# Mutating a minibinder against a MaoC-like domain

The binder covered a surface of short helices and loops on a MaoC-like domain-containing protein from Actinomycetes. One part was a helical stretch running into a loop of glycine, proline and phenylalanine; the other was a separate, proline-containing loop. The binder itself was a helical miniprotein of 63 residues.

Target sequence: MTRLYAEDLSAGEVFELGTASVTEVEIIDFASQYDPLPIHVSREVAANGPFGGIIGSAAHSLALYSGLASRMFVPRLALVAGKGIERMRLPNPLRPDVIHTASITILGVSPRFRGDAPTTDRADLRCAGQLVDADGRVVLTMEPDSAPWGGGLRTGVSHAL

Starting binder sequence: GLDEMVEKIEDPEAKEFLRKAVERFKNVSPNSPNYEYLYELLRLGIEAAIRGELEAYISSLQS

Predicted complex (target, then binder):
Amino acid sequence: MTRLYAEDLSAGEVFELGTASVTEVEIIDFASQYDPLPIHVSREVAANGPFGGIIGSAAHSLALYSGLASRMFVPRLALVAGKGIERMRLPNPLRPDVIHTASITILGVSPRFRGDAPTTDRADLRCAGQLVDADGRVVLTMEPDSAPWGGGLRTGVSHAL
Amino acid sequence: GLDEMVEKIEDPEAKEFLRKAVERFKNVSPNSPNYEYLYELLRLGIEAAIRGELEAYISSLQS
Repeated sequence: MTRLYAEDLSAGEVFELGTASVTEVEIIDFASQYDPLPIHVSREVAANGPFGGIIGSAAHSLALYSGLASRMFVPRLALVAGKGIERMRLPNPLRPDVIHTASITILGVSPRFRGDAPTTDRADLRCAGQLVDADGRVVLTMEPDSAPWGGGLRTGVSHAL
Repeated sequence: GLDEMVEKIEDPEAKEFLRKAVERFKNVSPNSPNYEYLYELLRLGIEAAIRGELEAYISSLQS
């Protein structure tokens, strides 16, 4: 797989991360360990609650997105590290047995150049990730930040300071 | 009651969402150990929707 360096990315680019779904049992199992609120673990409570059935935990929505991103986007990057996640919102719940689609949009990137040539310096990369259910409802948005390498590493050319 | 409170919601989409939720709640026996929990969950949701804060309420349900 050819690595994407900072210079290979542009604001506005959209990467499709594929689809995933979870079962009701998977939601209950996850929440029983990490978020055992009645709306997530009790079928009876959830069936009589605001959504008429089991809904997933916030952390489970994030895990679903992260799994797709880790498979479909992150391995393509010449990446040093993640720097954090900003502005996480959960406007609609994760529902069982519904197909969810993830994507990530490049918000901005700061590659370094010396003249026309890319350096080996790390850049800042800001992204907007989203998870949308089959009915078009946004389940999760967030803004992960990371530090990909500069394209100078690709060619083996080291630029003098 | 909850029915009366729901009718105070201005946003039509939020009102319909909470009307359906109140209808489901009517299936819960007052003697159920879940009655007070579900009642309060709905009451807070309706109050949030009256204030135009339904998204924040839905977000809070997931945690």

Every effect described here rests on how a predicted structure was scored at its interface, so both structures and outcomes were computed rather than measured. Each step mutated the working design, the best one found up to that point, and was compared with it.

## Step 1: S59L and L61Y

The predicted effect of S59L with L61Y, both in the binder's fourth helix, was negative. S59 had only grazed target L90, while L61 had rested on target F51 and hydrogen-bonded through its backbone to target H40. The mutant could not be placed reliably on the target, so its contacts were unknown. Both side chains grew, which suggested crowding, but neither could be singled out.

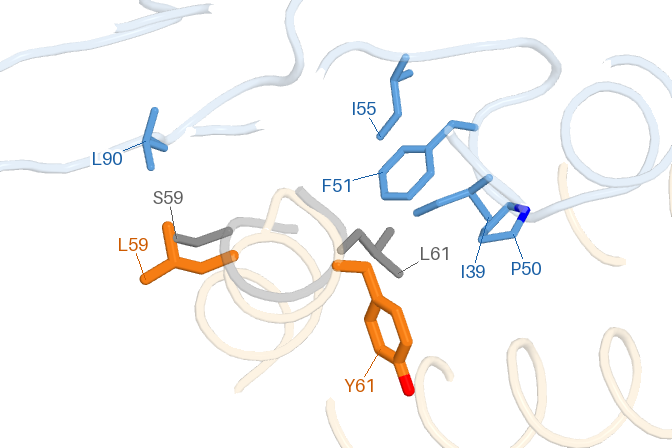
L61Y and S59L near target I39, P50, F51, I55 and L90, with old side chains in gray, new ones in orange and target residues in blue. Dashes in these pictures mark polar contacts in a single prediction; the discussion ignores those that don't recur across predictions.

## Step 2: L41I and L61V

With L41I in the third helix and L61V in the fourth, predicted affinity rose. I41 lay against target P50 as leucine had, and V61 stayed on target F51, though without the backbone bond to H40. Binder S59 now packed against target L90 and hydrogen-bonded to its backbone. The β-branched side chains may have let the helices settle more closely, although their contributions were not separated. Both mutations entered the working design.

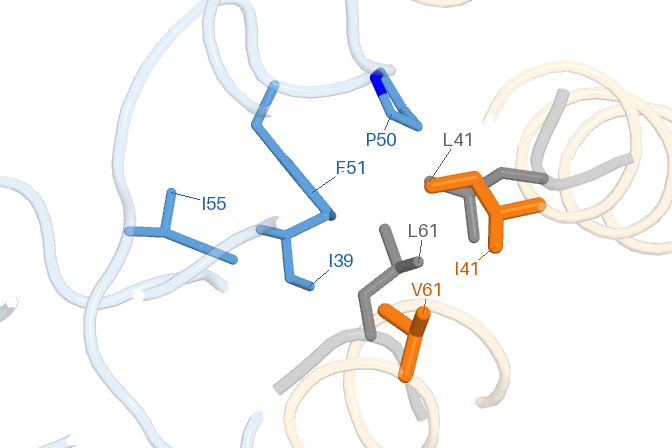
L61V and L41I beside target I39, P50, F51 and I55.

## Step 3: E55D and S59F

Combining E55D and S59F in the fourth helix lowered predicted affinity. Binder E55 had lain against target P91, whereas aspartate, one methylene shorter, made no lasting contact. F59 still touched target L90, but lost the hydrogen bond that serine had made to its backbone. Either loss could have loosened the hold on this loop.

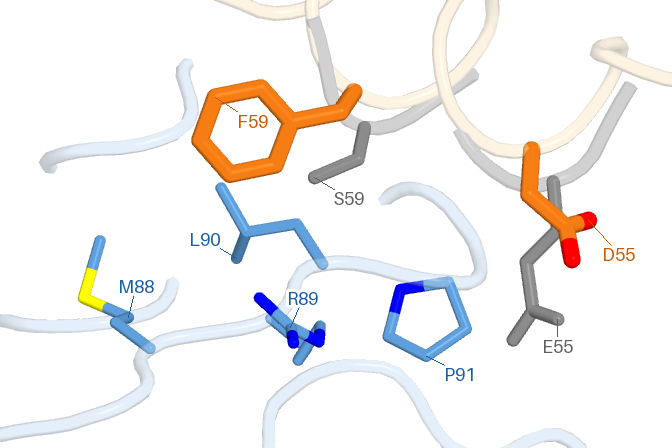
S59F and E55D with target M88, R89, L90 and P91.

## Step 4: R24N and I58L

R24N with I58L had a strongly negative predicted effect. From the second helix, R24 had packed against target N48 and G52 and hydrogen-bonded to the backbone of G49 and P50. Binder I58, in the fourth helix, had rested on target F51. No dependable binding arrangement emerged for the mutant, perhaps because two supports for the same target loop had changed at once.

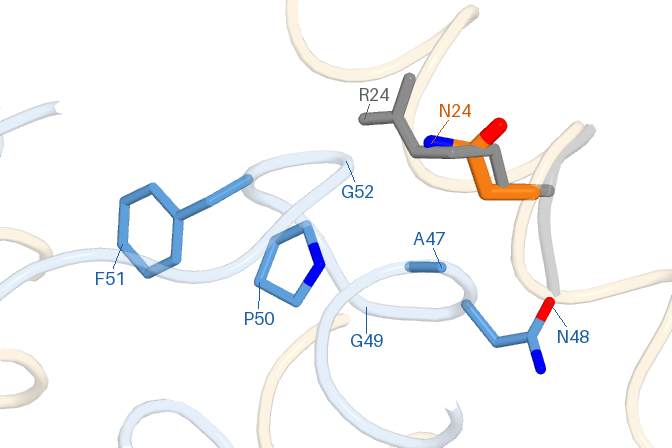
R24N beside the target segment from A47 to G52.

## Step 5: Y57W

Predicted affinity rose when Y57W was introduced into the fourth helix. The tyrosine had made no consistent contact with the target, but tryptophan packed against both target P50 and F51. Its larger indole ring probably bridged a gap, offering a flat face well suited to proline and phenylalanine rings. W57 was carried forward.

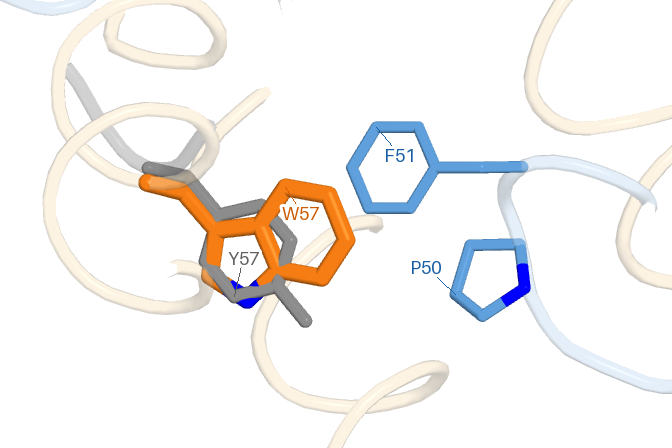
Y57W with target P50 and F51.

## Step 6: F17Y

For F17Y, in the second helix, the predicted effect was negative. Both rings packed against target F51, so the contacts did not explain the difference. The added hydroxyl may have been poorly accommodated in nonpolar surroundings.

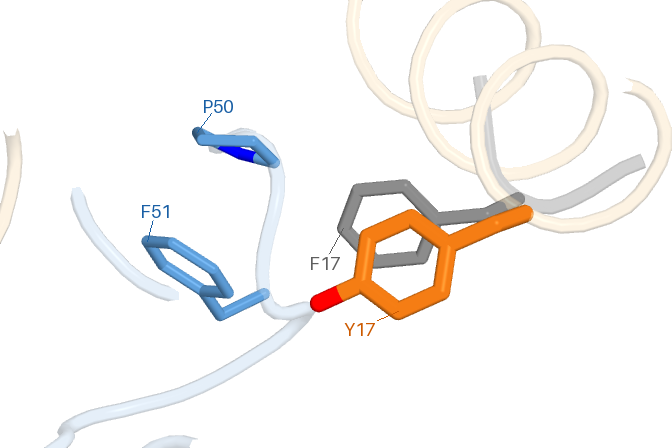
F17Y with target P50 and F51.

## Step 7: Y37N and I58R

Y37N and I58R together caused a large fall in predicted affinity. Y37, in the third helix, had covered target P38, I39 and V45, and asparagine held none of them. Binder R58 stayed against target F51 and replaced isoleucine's packing on N92 with a hydrogen bond. Binder Q62 gained target P93, but binder L38 lost N48 and W57 lost F51. The new contacts apparently could not make up for the lost packing.

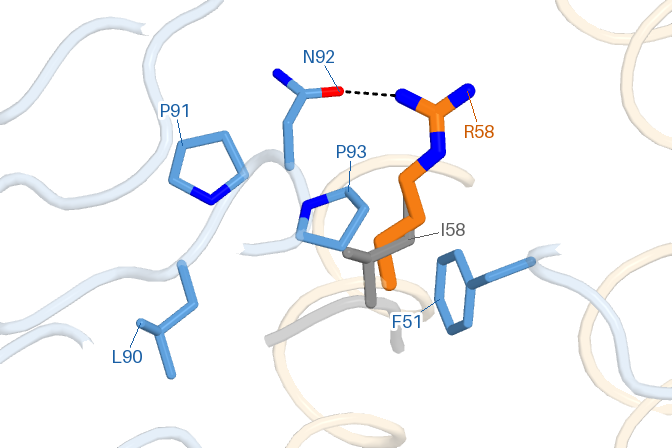
I58R among target F51, L90, P91, N92 and P93.

## Step 8: R24A and F25E

Predicted affinity fell with R24A and F25E, neighbours in the second helix. Alanine still touched target N48, but lost G52 and both hydrogen bonds to the loop backbone, while binder F17 picked up target P50. Position 25 only brushed N48 as either residue. The missing arginine bonds offered one explanation, though a charge in place of F25 might also have disturbed the binder's own packing.

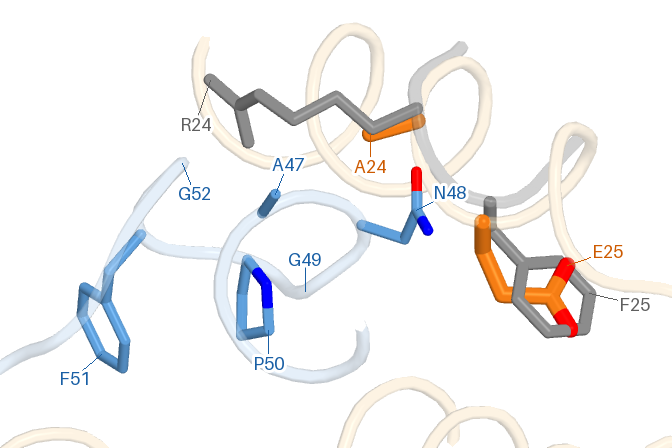
R24A and F25E beside target A47 to G52.

## Step 9: Q62H

The single mutation Q62H, at the end of the fourth helix, lowered predicted affinity sharply. Histidine kept glutamine's hydrogen bonds to the backbone of target A58 and L90, but lost the bond from its own backbone to H40. It packed against target L90, N92 and P93 instead of A58. Binder W57 also lost target F51, and S59 no longer packed on L90, suggesting that the rigid ring had displaced the helix.

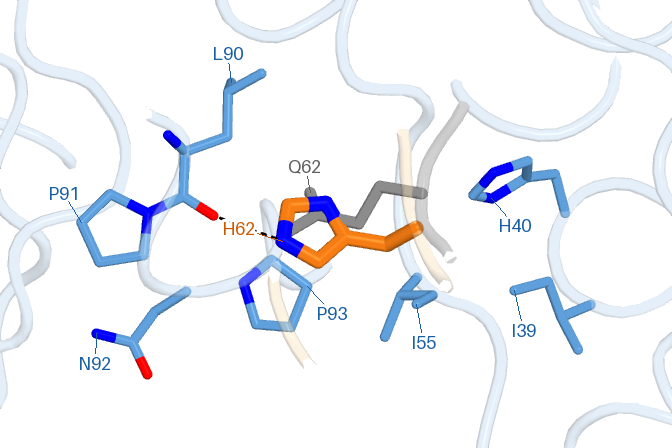
Q62H among target I39, H40, I55 and L90 to P93.

## Step 10: R24I

On its own, R24I had a negative predicted effect. Isoleucine retained target N48, but lost G52 and could not hydrogen-bond to the backbone of G49 or P50. Binder F17 again gained target P50 without making up the deficit. This pointed to a need for arginine's reach and hydrogen-bond donors, which suit the exposed carbonyls of a loop.

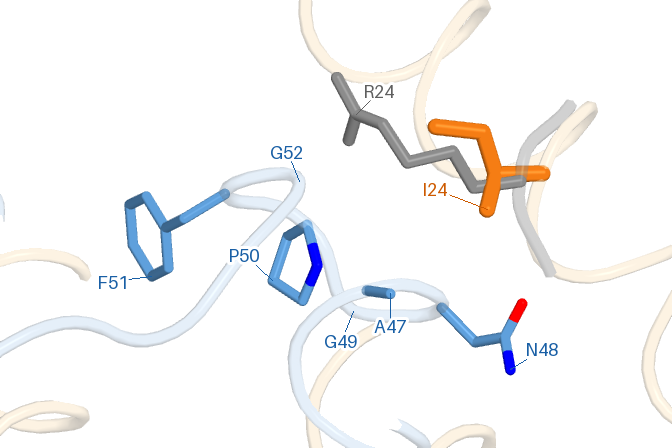
R24I beside target A47 to G52.

## Step 11: R24H and E55S

When R24H was paired with E55S, predicted affinity fell. Histidine preserved much of arginine's role, packing on target N48 and G52 and bonding to the G49 backbone, but it missed the bond to P50. Binder S55 only skimmed target L90 and P91, where glutamate had packed on P91. Both replacements seemed too short, though their costs could not be told apart.

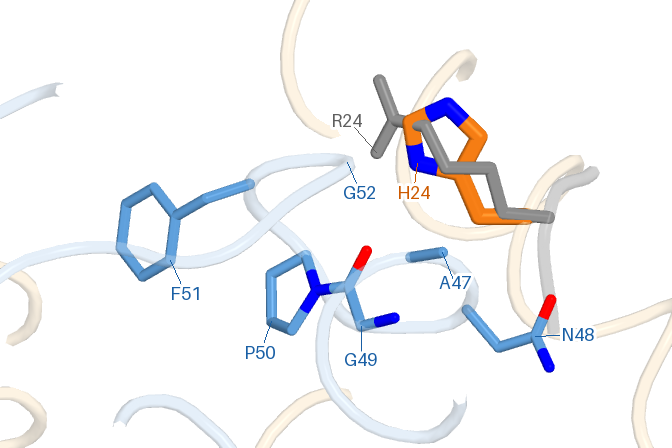
R24H beside target A47 to G52.

## Step 12: Y37D and E55R

The predicted effect of Y37D with E55R was strongly negative. Aspartate gave up the tyrosine's contacts with target P38, I39 and V45. Binder R55 kept the packing on target P91 and added hydrogen bonds to its backbone and to N92. Binder Q62 gained target I55 but lost its bond to H40, and W57 lost F51. As in step 7, losing Y37 coincided with a large drop despite new polar contacts, implicating the ring without isolating it.

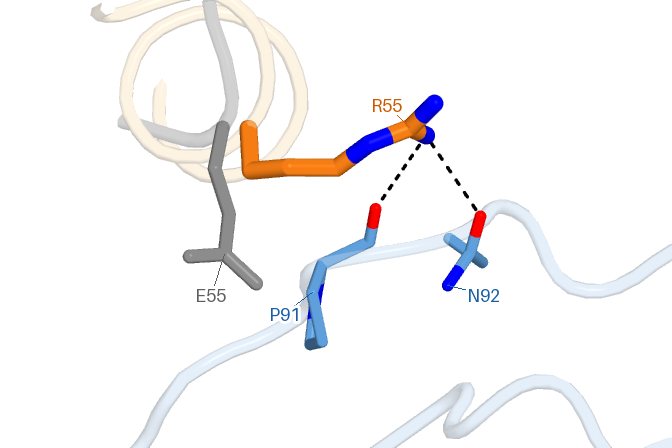
E55R with target P91 and N92.

## Step 13: F17K

F17K lowered predicted affinity. Phenylalanine had packed against target F51, whereas lysine found no stable partner on the target. A flexible, charged side chain was presumably a poor match for that aromatic surface. Taken with F17Y, this suggested a preference for a wholly nonpolar ring.

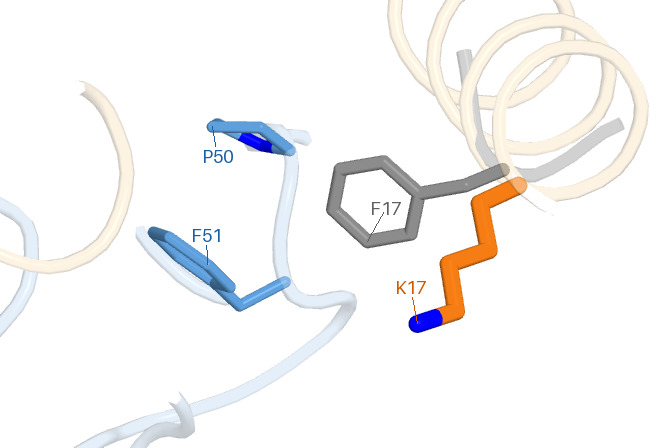
F17K with target P50 and F51.

## Step 14: R24N and L38Y

Predicted affinity fell steeply with R24N and L38Y. Of arginine's contacts, N24 kept only the hydrogen bond to the backbone of target G49. Binder Y38, in the third helix, stayed on target V45, bonded to its backbone and touched G49 in place of N48. Nearby, binder N34 lost V45 and Y37 lost target P38 and I39. The bulkier residue may have pushed its neighbours away, compounding the loss of arginine.

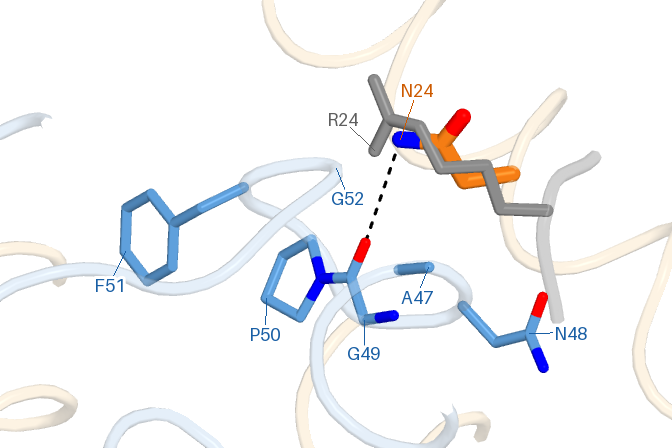
R24N with target A47, N48, G49, P50, F51 and G52.

## Step 15: E23K and Q62F

E23K with Q62F produced a large negative predicted effect. Position 23, in the second helix, had no regular target contact before or after. F62 packed against target I55, A58, N92 and P93, but all of glutamine's hydrogen bonds disappeared. Binder F17 gained target P50, while R24 lost N48 and both W57 and V61 lost F51. Q62F was the likelier cause, since a ring at this position had already proved disruptive in step 9.

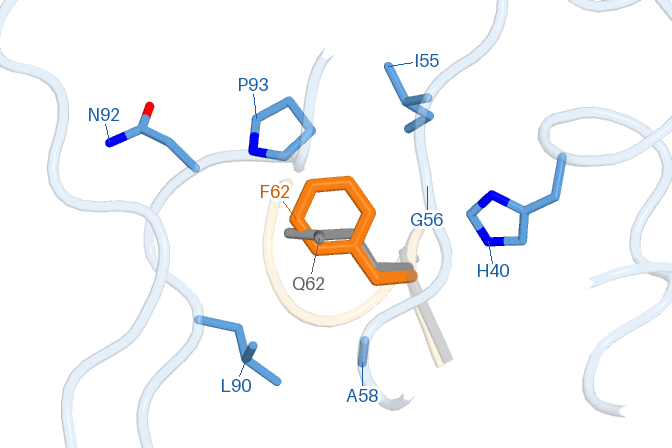
Q62F among target H40, I55, G56, A58, L90, N92 and P93.

## Step 16: V28F and S32D

For V28F and S32D, in the loop between the binder's second and third helices, the predicted effect was positive. Valine had touched only target N48, and phenylalanine reached V45 as well. Binder N34 gained target P38, and binder L38 gained G49. S32 had made no persistent contact, while D32 sat near target E44, a pairing of like charges that would ordinarily repel. The broader packing was the more plausible source of the gain, but the mutations were not tried separately. Both joined the working design.

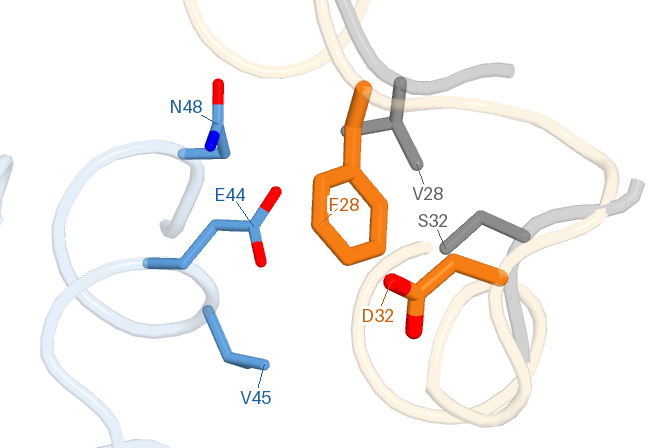
V28F and S32D beside target E44, V45 and N48.

## Step 17: W57Y and Q62N

A large fall in predicted affinity followed W57Y with Q62N. Returning to tyrosine removed the packing on target P50 and F51, reversing the gain of step 5. N62 kept the bonds to the backbone of target A58 and L90 and touched P93, but lost the bond to H40. Asparagine's shorter reach may have added to the cost of removing tryptophan.

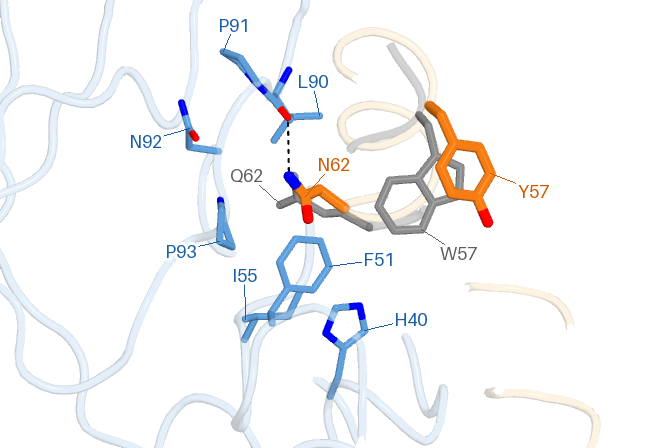
Q62N and W57Y among target H40, F51, I55 and L90 to P93.

## Step 18: S59F

Introduced alone, S59F reduced predicted affinity. Serine had packed on target L90 and bonded to its backbone through both main chain and side chain. Phenylalanine packed on target R89 and L90 but made neither bond, and a new bond from binder Y37 to the backbone of target I39 did not compensate. A small hydroxyl side chain apparently suited this loop edge better than a ring.

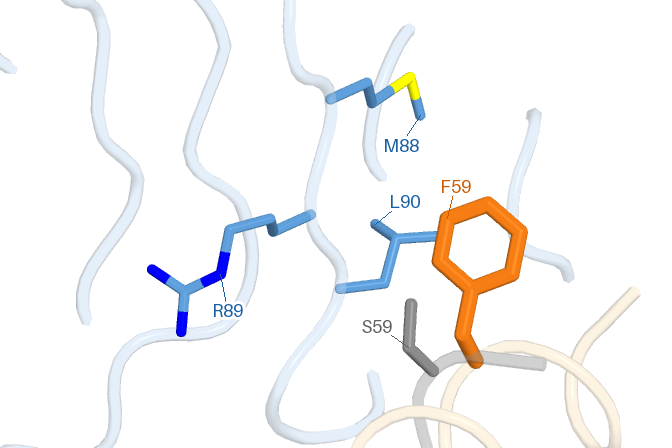
S59F with target M88, R89 and L90.

## The final design

The best design overall came from step 16 and carried V28F, S32D, L41I, Y57W and L61V. Its predicted affinity was far higher than that of the starting binder, and its interface was modelled with confidence.

Final binder sequence: GLDEMVEKIEDPEAKEFLRKAVERFKNFSPNDPNYEYLYEILRLGIEAAIRGELEAWISSVQS

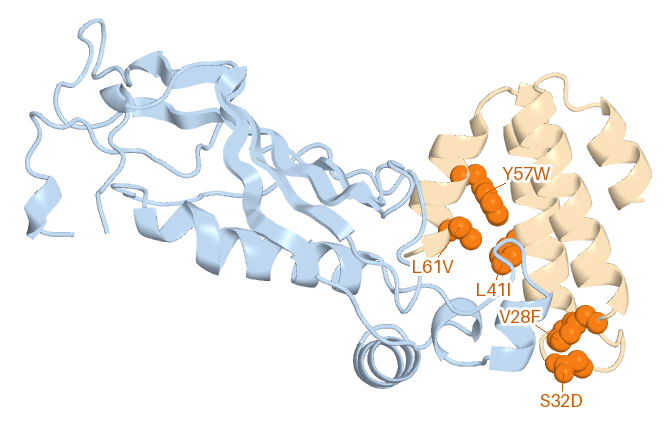
The whole final complex, with the target in pale blue, the binder in pale orange and side chains that differ from the start as orange spheres.

## What the target wanted from a binder

The predictions favored a nonpolar enclosure around target P50 and F51, formed by binder F17, A21, I41, W57, I58 and V61. Tryptophan at 57 was the one gain isolated by a single mutation, and phenylalanine at 17 did better than tyrosine or lysine. The target's helical patch of P38, I39, V45 and N48 was best covered by aromatic residues at binder positions 28 and 37 and leucine at 38, although that evidence came from paired mutations. D32 was retained without any separate sign of benefit.

Where the target exposed its backbone, the predictions favored polar side chains of the right length: arginine at 24 for target G49 and P50, serine at 59 for L90, and glutamine at 62 for L90, with its main chain bonded to A58 and H40. Designs that shortened binder E55, beside target P91, also fared worse, though always with a second mutation. The changes to avoid were rings at 59 or 62, shorter residues at 24, and small polar residues at 37, since the contacts gained in those designs never offset what was lost.